User: The target is bacterial GDP-mannose pyrophosphatase.

Target sequence: MSRPEDDSLIPWTLQKRRVVAQTRIFALEEQQWTCPTDGARSGTFAVIDSPDWVNVFAITPDDELVLIEQFRFGIGAMSIEIPGGIVDDGEDPATTAARELLEETGFAGSEPISLGSISANAAILNNRVHTYVITDAQRTSAQALDEHEQIRVMCVPLSRAREMIASGQIHHSIVVAAFTLLDQWRAGIK

Starting binder: RRRMSKRFRNKAMDIARNGYNGDDDPEDNALIRDYIQQLADLFADDPDDREFLQELEEALAAR

In silico complex, binder last:
């Protein structure tokens, strides 16, 4: 694999960061980076410093998927998604997945099974999204929503959820990407 | 009403003690004060957060 000249990219080195704008759940930063092999070239880049997120596929004994619908201020519209949320301080992401499922939908099931993680948006966000599956999911309680949450719960066959992706009814990119992890897991590809 | 997370507290304290770049650049102190003010604008209603904000000011002053 090695060649006389190595054509592998060299990672840039973070030199300086500062907070431009802080919110309750993330901060916008300006970060100065240098490329050590390119004449010490430097640049300033916007990065959002965010906690990790989770989402979860809750699958009922009847092989239906638990979906939620809520208003998303980022797009100013309703969005159909799988349950999820921010990983709280000191909480294991698997625990967050089960907790968010219970709070948002009232459903509980098996111990969460990890499907892996993805970058949320590698261009501007520094966090990961951890995806889980919970099987044997059944409603065990009422929803326990935060004061600003309004969430409608629905269960659909998995084939219907795929149709909703194809038609654009499900359009949240992280949710769409998570379905590839679920499909691989169900197919035994892992 | 979301309290200041441990993540934000740890990051803020590291910045207040060590500066943005781990050095004693005096220009950073003004930027760090602005950052602490942004935290105060968001979190000063909670007594534990107010106490933490005071600790941040003391750490910056000690640089």

Model: Every structure and binding outcome here is a prediction, with nothing measured.

User: Does the D28A, L42S mutant hold onto the target as well as the starting design, our baseline?

Model: No, it is predicted to hold on less well. In the baseline, binder Asp28 forms a salt bridge with target Lys16, while binder Leu42 packs against target Gln22 and Thr23. The mutant cannot be placed reliably, so either the lost charge or the lost nonpolar bulk could be responsible.

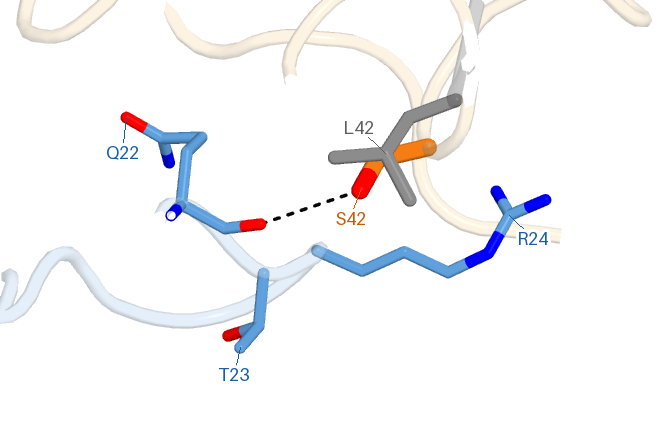
L42S beside target Gln22, Thr23 and Arg24, with the old side chain gray, the new one orange and target residues blue. Dashes in these pictures mark polar contacts in a single prediction; the text counts only contacts that most of the models share.

User: True or false: Y35I with L42Q would favor binding.

Model: False; the pair is expected to disfavor it. Tyr35, on the binder's second helix, normally rests against target Val19. The edits remove its ring and make position 42 polar, but the mutant's placement is too uncertain to show new contacts.

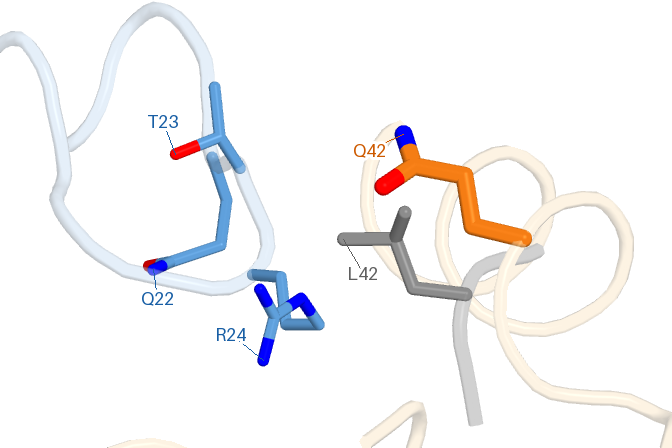
L42Q near target Gln22, Thr23 and Arg24.

User: Is the S5P, F43Y mutant a better binder than the baseline?

Model: No, they are predicted to be on par, so the baseline stays. Binder position 5 only grazes target Asp89 either way. Tyr43 loses most of phenylalanine's packing on target Arg24, and binder Arg2 loses its backbone hydrogen bond there, at no apparent net cost.

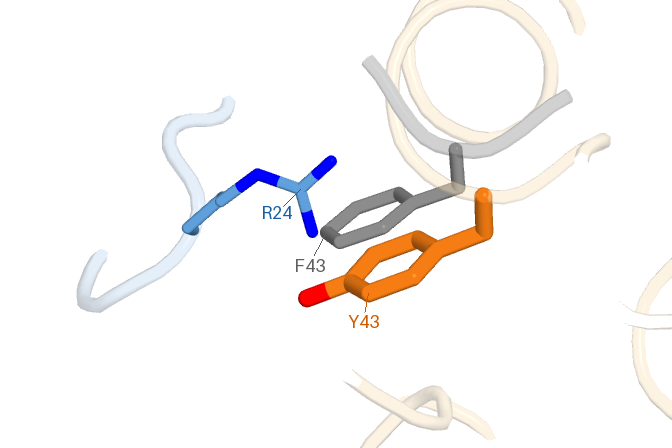
F43Y beside target Arg24.

User: Does the R7Y, F43W mutant hold on as well?

Model: Yes, and far better in the prediction, making it the new baseline. On the binder's first helix, Arg7 has a salt bridge with target Asp49. Tyr7 hydrogen-bonds to it instead and packs against target Asp49, Ser50, Pro51 and Asp89. Trp43 contacts target Gln22 as well as Arg24.

Binder Lys6 and Asn10 gain hydrogen bonds to target Asp88 and Asp89 respectively, while Asp28 loses its salt bridge. Broader aromatic packing plausibly outweighs the lost charge pairs, though the edits share the credit.

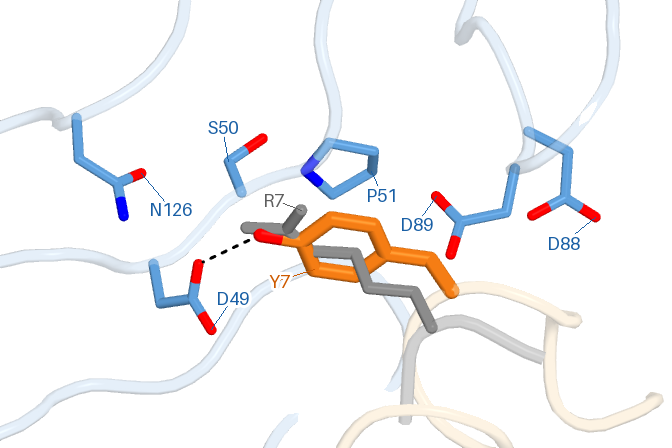
R7Y among target Asp49, Ser50, Pro51, Asp88 and Asp89.

User: True or false: Y35F with Q38Y would favor binding.

Model: False; predicted binding is far worse. Binder Gln38 hydrogen-bonds to the backbone of target Val20 and Gln22. A bulky tyrosine may not fit there, and Phe35 lacks the old hydroxyl, but no dependable pose emerges to settle the cause.

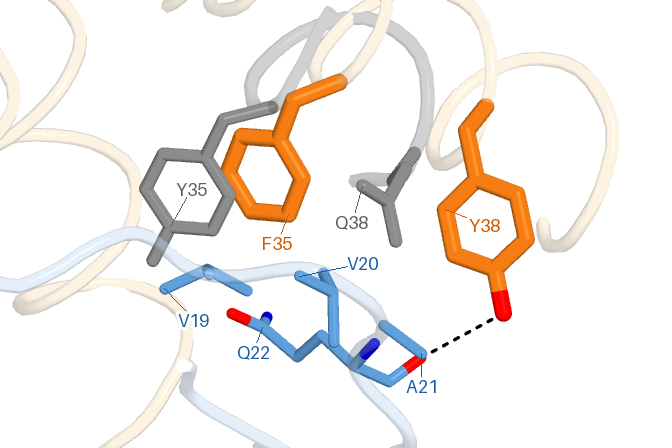
Q38Y and Y35F along target Val19, Val20, Ala21 and Gln22.

User: Is the F8W, D28N mutant a better binder?

Model: Yes, it is predicted to be better, and both edits carry forward. Binder Phe8 packs against target Gln22, Ile25, Phe26 and Pro51. Trp8 keeps these, reaches Ala27 and Asp49, and hydrogen-bonds to the Arg24 backbone, as its ring NH allows. Position 28 has no lasting contact before or after, so tryptophan is the likelier contributor.

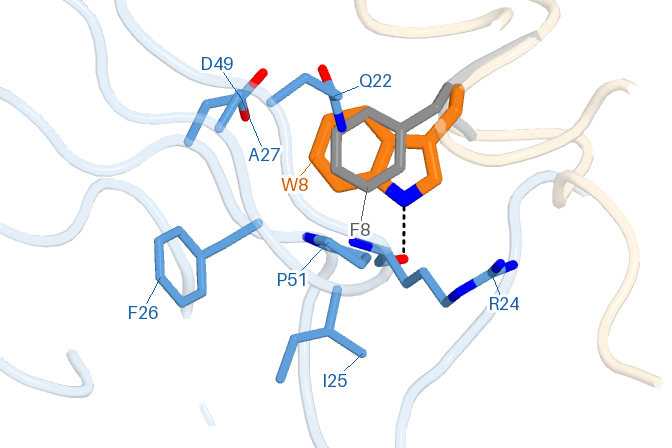
F8W amid target Gln22, Arg24, Ile25, Phe26, Ala27, Asp49 and Pro51.

User: Does the N21L, L31A mutant hold on as well?

Model: Yes, and even better by prediction, so it becomes the baseline. In the binder's loop, Asn21 touches target Lys16 and hydrogen-bonds to the Gln15 backbone. Leu21 instead packs against target Leu14, Gln15 and Arg17, forming a backbone-to-backbone hydrogen bond with Arg17. Binder Tyr20 also gains packing on target Val19. Leucine may seat the loop better on this strand, though an indirect effect of Ala31, which makes no steady contact, remains possible.

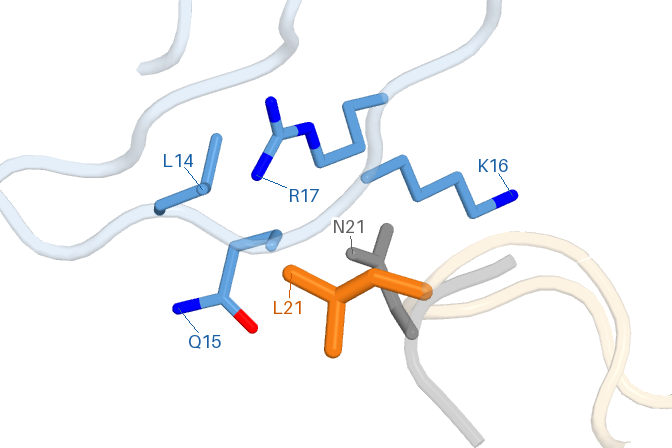
N21L beside target Leu14, Gln15, Lys16 and Arg17.

User: True or false: G19A with L39I would favor binding.

Model: False; they are expected to disfavor it. Binder Ile39 packs on target Gln22 as leucine does, and position 19 stays off the target. Binder Asp25 gains a salt bridge with target Lys16, but Tyr20 loses its Val19 packing and Leu21 its backbone bond. The loop may need glycine's flexibility.

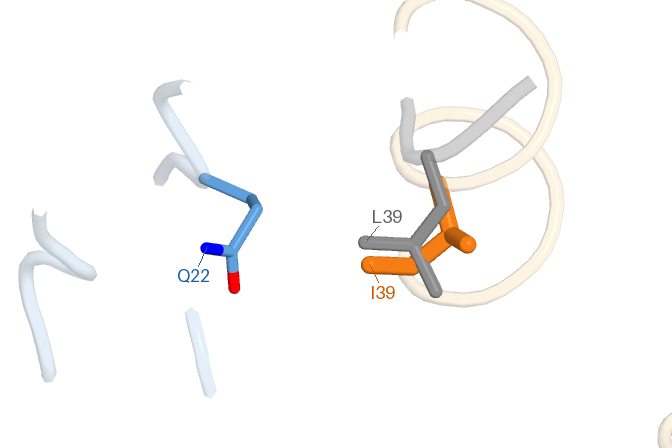
L39I beside target Gln22.

User: Is the R17E, L42V mutant a better binder?

Model: No, the predictions put them level, and neither edit is kept. Binder position 17 has no steady contact with either charge. Val42 shifts its packing from target Gln22 and Thr23 to Thr23 and Arg24, keeping its backbone bond to Arg24. The same loop contacts slip as in the previous mutant, perhaps offset by a new salt bridge from binder Arg2 to target Asp146.

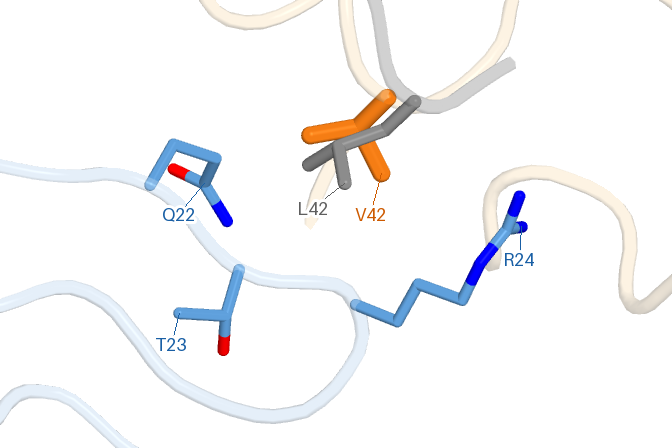
L42V against target Gln22, Thr23 and Arg24.

User: Does the Y20F, L42A mutant hold on as well?

Model: No, its modelled hold is weaker. Binder Phe20 still packs against target Arg17, Arg18 and Val19, but without a hydroxyl it loses the hydrogen bond to the Val19 backbone. Ala42 retains its backbone bond but appears too short to pack. Either loss could matter, despite new packing of binder Gln38 on target Ala21.

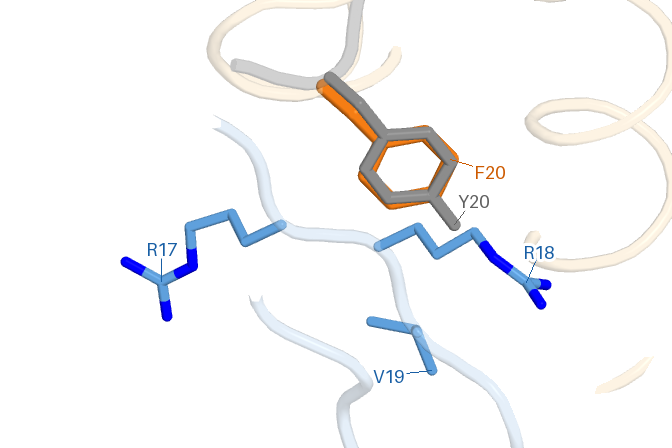
Y20F along target Arg17, Arg18 and Val19.

User: True or false: R2F with Y35H would favor binding.

Model: False; computed binding is worse. Binder Phe2 packs on target His148, whereas arginine only brushes Arg24 and Glu147. His35 keeps the Val19 contact and adds a hydrogen bond to target Gln22. However, binder Lys11 loses its salt bridge with target Glu29, which may outweigh those gains.

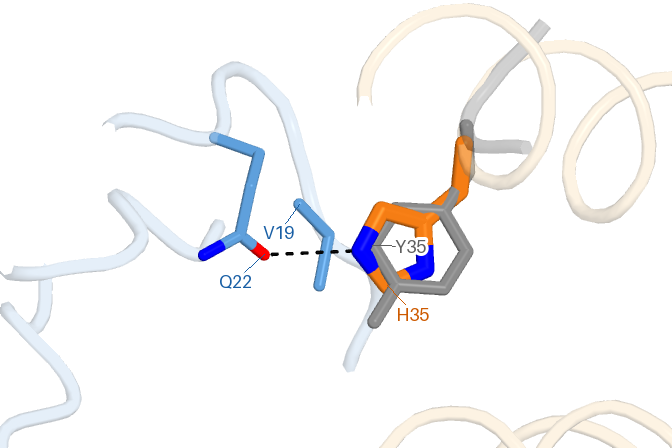
Y35H near target Val19 and Gln22.

User: Is the L21I, Y35W mutant a better binder?

Model: No, it is predicted to be poorer. Binder Ile21 loses leucine's packing on target Gln15 and the backbone bond with Arg17, perhaps because branching near the backbone fits badly. Trp35 stays on target Val19 and hydrogen-bonds to Gln22, but binder Trp8 and Tyr20 lose packing on target Pro51 and Val19 respectively.

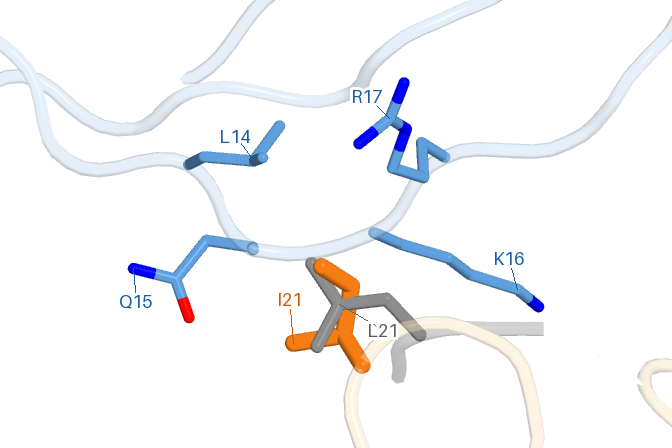
L21I beside target Leu14, Gln15, Lys16 and Arg17.

User: Does the R2K, K11H mutant hold on as well?

Model: No, it is expected to hold on less well. Binder Lys11 forms salt bridges with target Glu29 and Asp49, despite the like charge of target Arg17 nearby. Shorter, mostly neutral histidine scarcely reaches them, a plausible cause. Binder Lys2 gains a backbone bond to target Arg24, while Leu21 loses its own to Arg17.

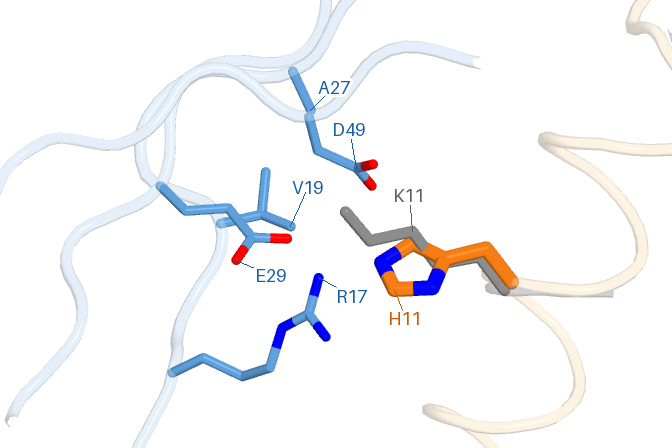
K11H near target Arg17, Glu29 and Asp49.

User: True or false: R2D with Q38A would favor binding.

Model: False; the prediction is weaker binding. Binder Ala38 cannot make glutamine's hydrogen bonds to the backbone of target Val20 and Gln22. Asp2, like arginine, hardly touches the target, so Q38A is the clearer suspect, though the charge reversal may contribute.

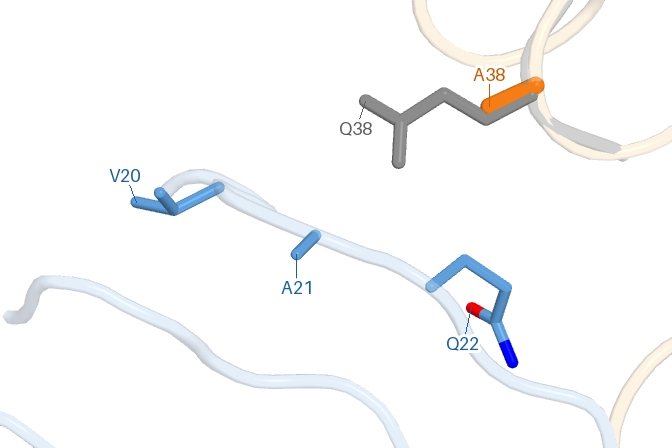
Q38A beside target Val20, Ala21 and Gln22.

User: Is the Y7R, W8M mutant a better binder?

Model: No, it is far poorer in the prediction. Binder Arg7 restores the salt bridge with target Asp49 but packs less widely than tyrosine. Met8 merely skims target Gln22 and Arg24, giving up tryptophan's broad packing and hydrogen bond. Binder Asn10 also loses its bond to target Asp89. Charge pairing seems a poor substitute for these rings.

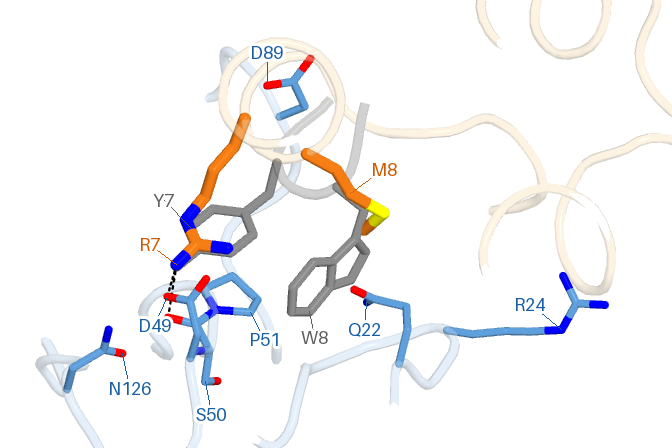
Y7R and W8M near target Gln22, Arg24, Asp49, Ser50, Pro51 and Asp89.

User: Does the W8H, N10R mutant hold on as well?

Model: No, its predicted hold is far weaker. Binder His8 keeps the hydrogen bond to the target Arg24 backbone but loses tryptophan's packing, and Leu21 loses its backbone bond. Arg10 replaces asparagine's hydrogen bond to target Asp89 with a salt bridge and packing, without rescuing the mutant. This suggests that position 8 needs a large ring surface.

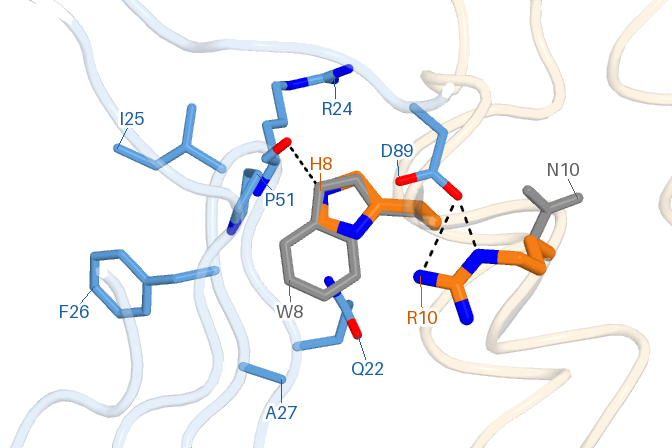
W8H and N10R near target Gln22, Arg24, Ile25, Phe26, Pro51 and Asp89.

User: Which design is best overall?

Model: The one carrying R7Y, F8W, N21L, D28N, L31A and F43W. It has a confidently modelled interface and is predicted to bind far better than the start.

Final binder: RRRMSKYWRNKAMDIARNGYLGDDDPENNAAIRDYIQQLADLWADDPDDREFLQELEEALAAR

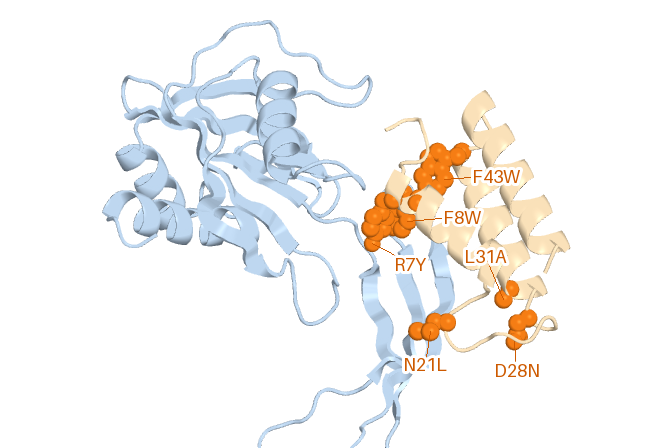
The final complex, with the target pale blue, the binder pale orange and side chains that differ from the start as orange spheres.

User: What does this target want from a binder?

Model: The predictions favor large aromatics on the binder's first helix: Tyr7 against target Asp49 to Pro51, and Trp8 against Ile25, Phe26 and their neighbors. Beside them, positively charged Lys11 suits target Glu29 and Asp49.

Along target Leu14 to Arg24, they favor packing combined with hydrogen bonds to the backbone. Binder Tyr20 and Leu21 provide this from the loop, as do Tyr35, Gln38, Leu39, Trp43 and a medium-sized nonpolar residue at 42 from the second helix.

They discourage shrinking the side chain at binder position 8, trading aromatic packing for salt bridges, or replacing Gly19, Tyr35 or Gln38. Small or polar residues at 42 also fare poorly. Since all edits come in pairs, each single-position preference remains an inference.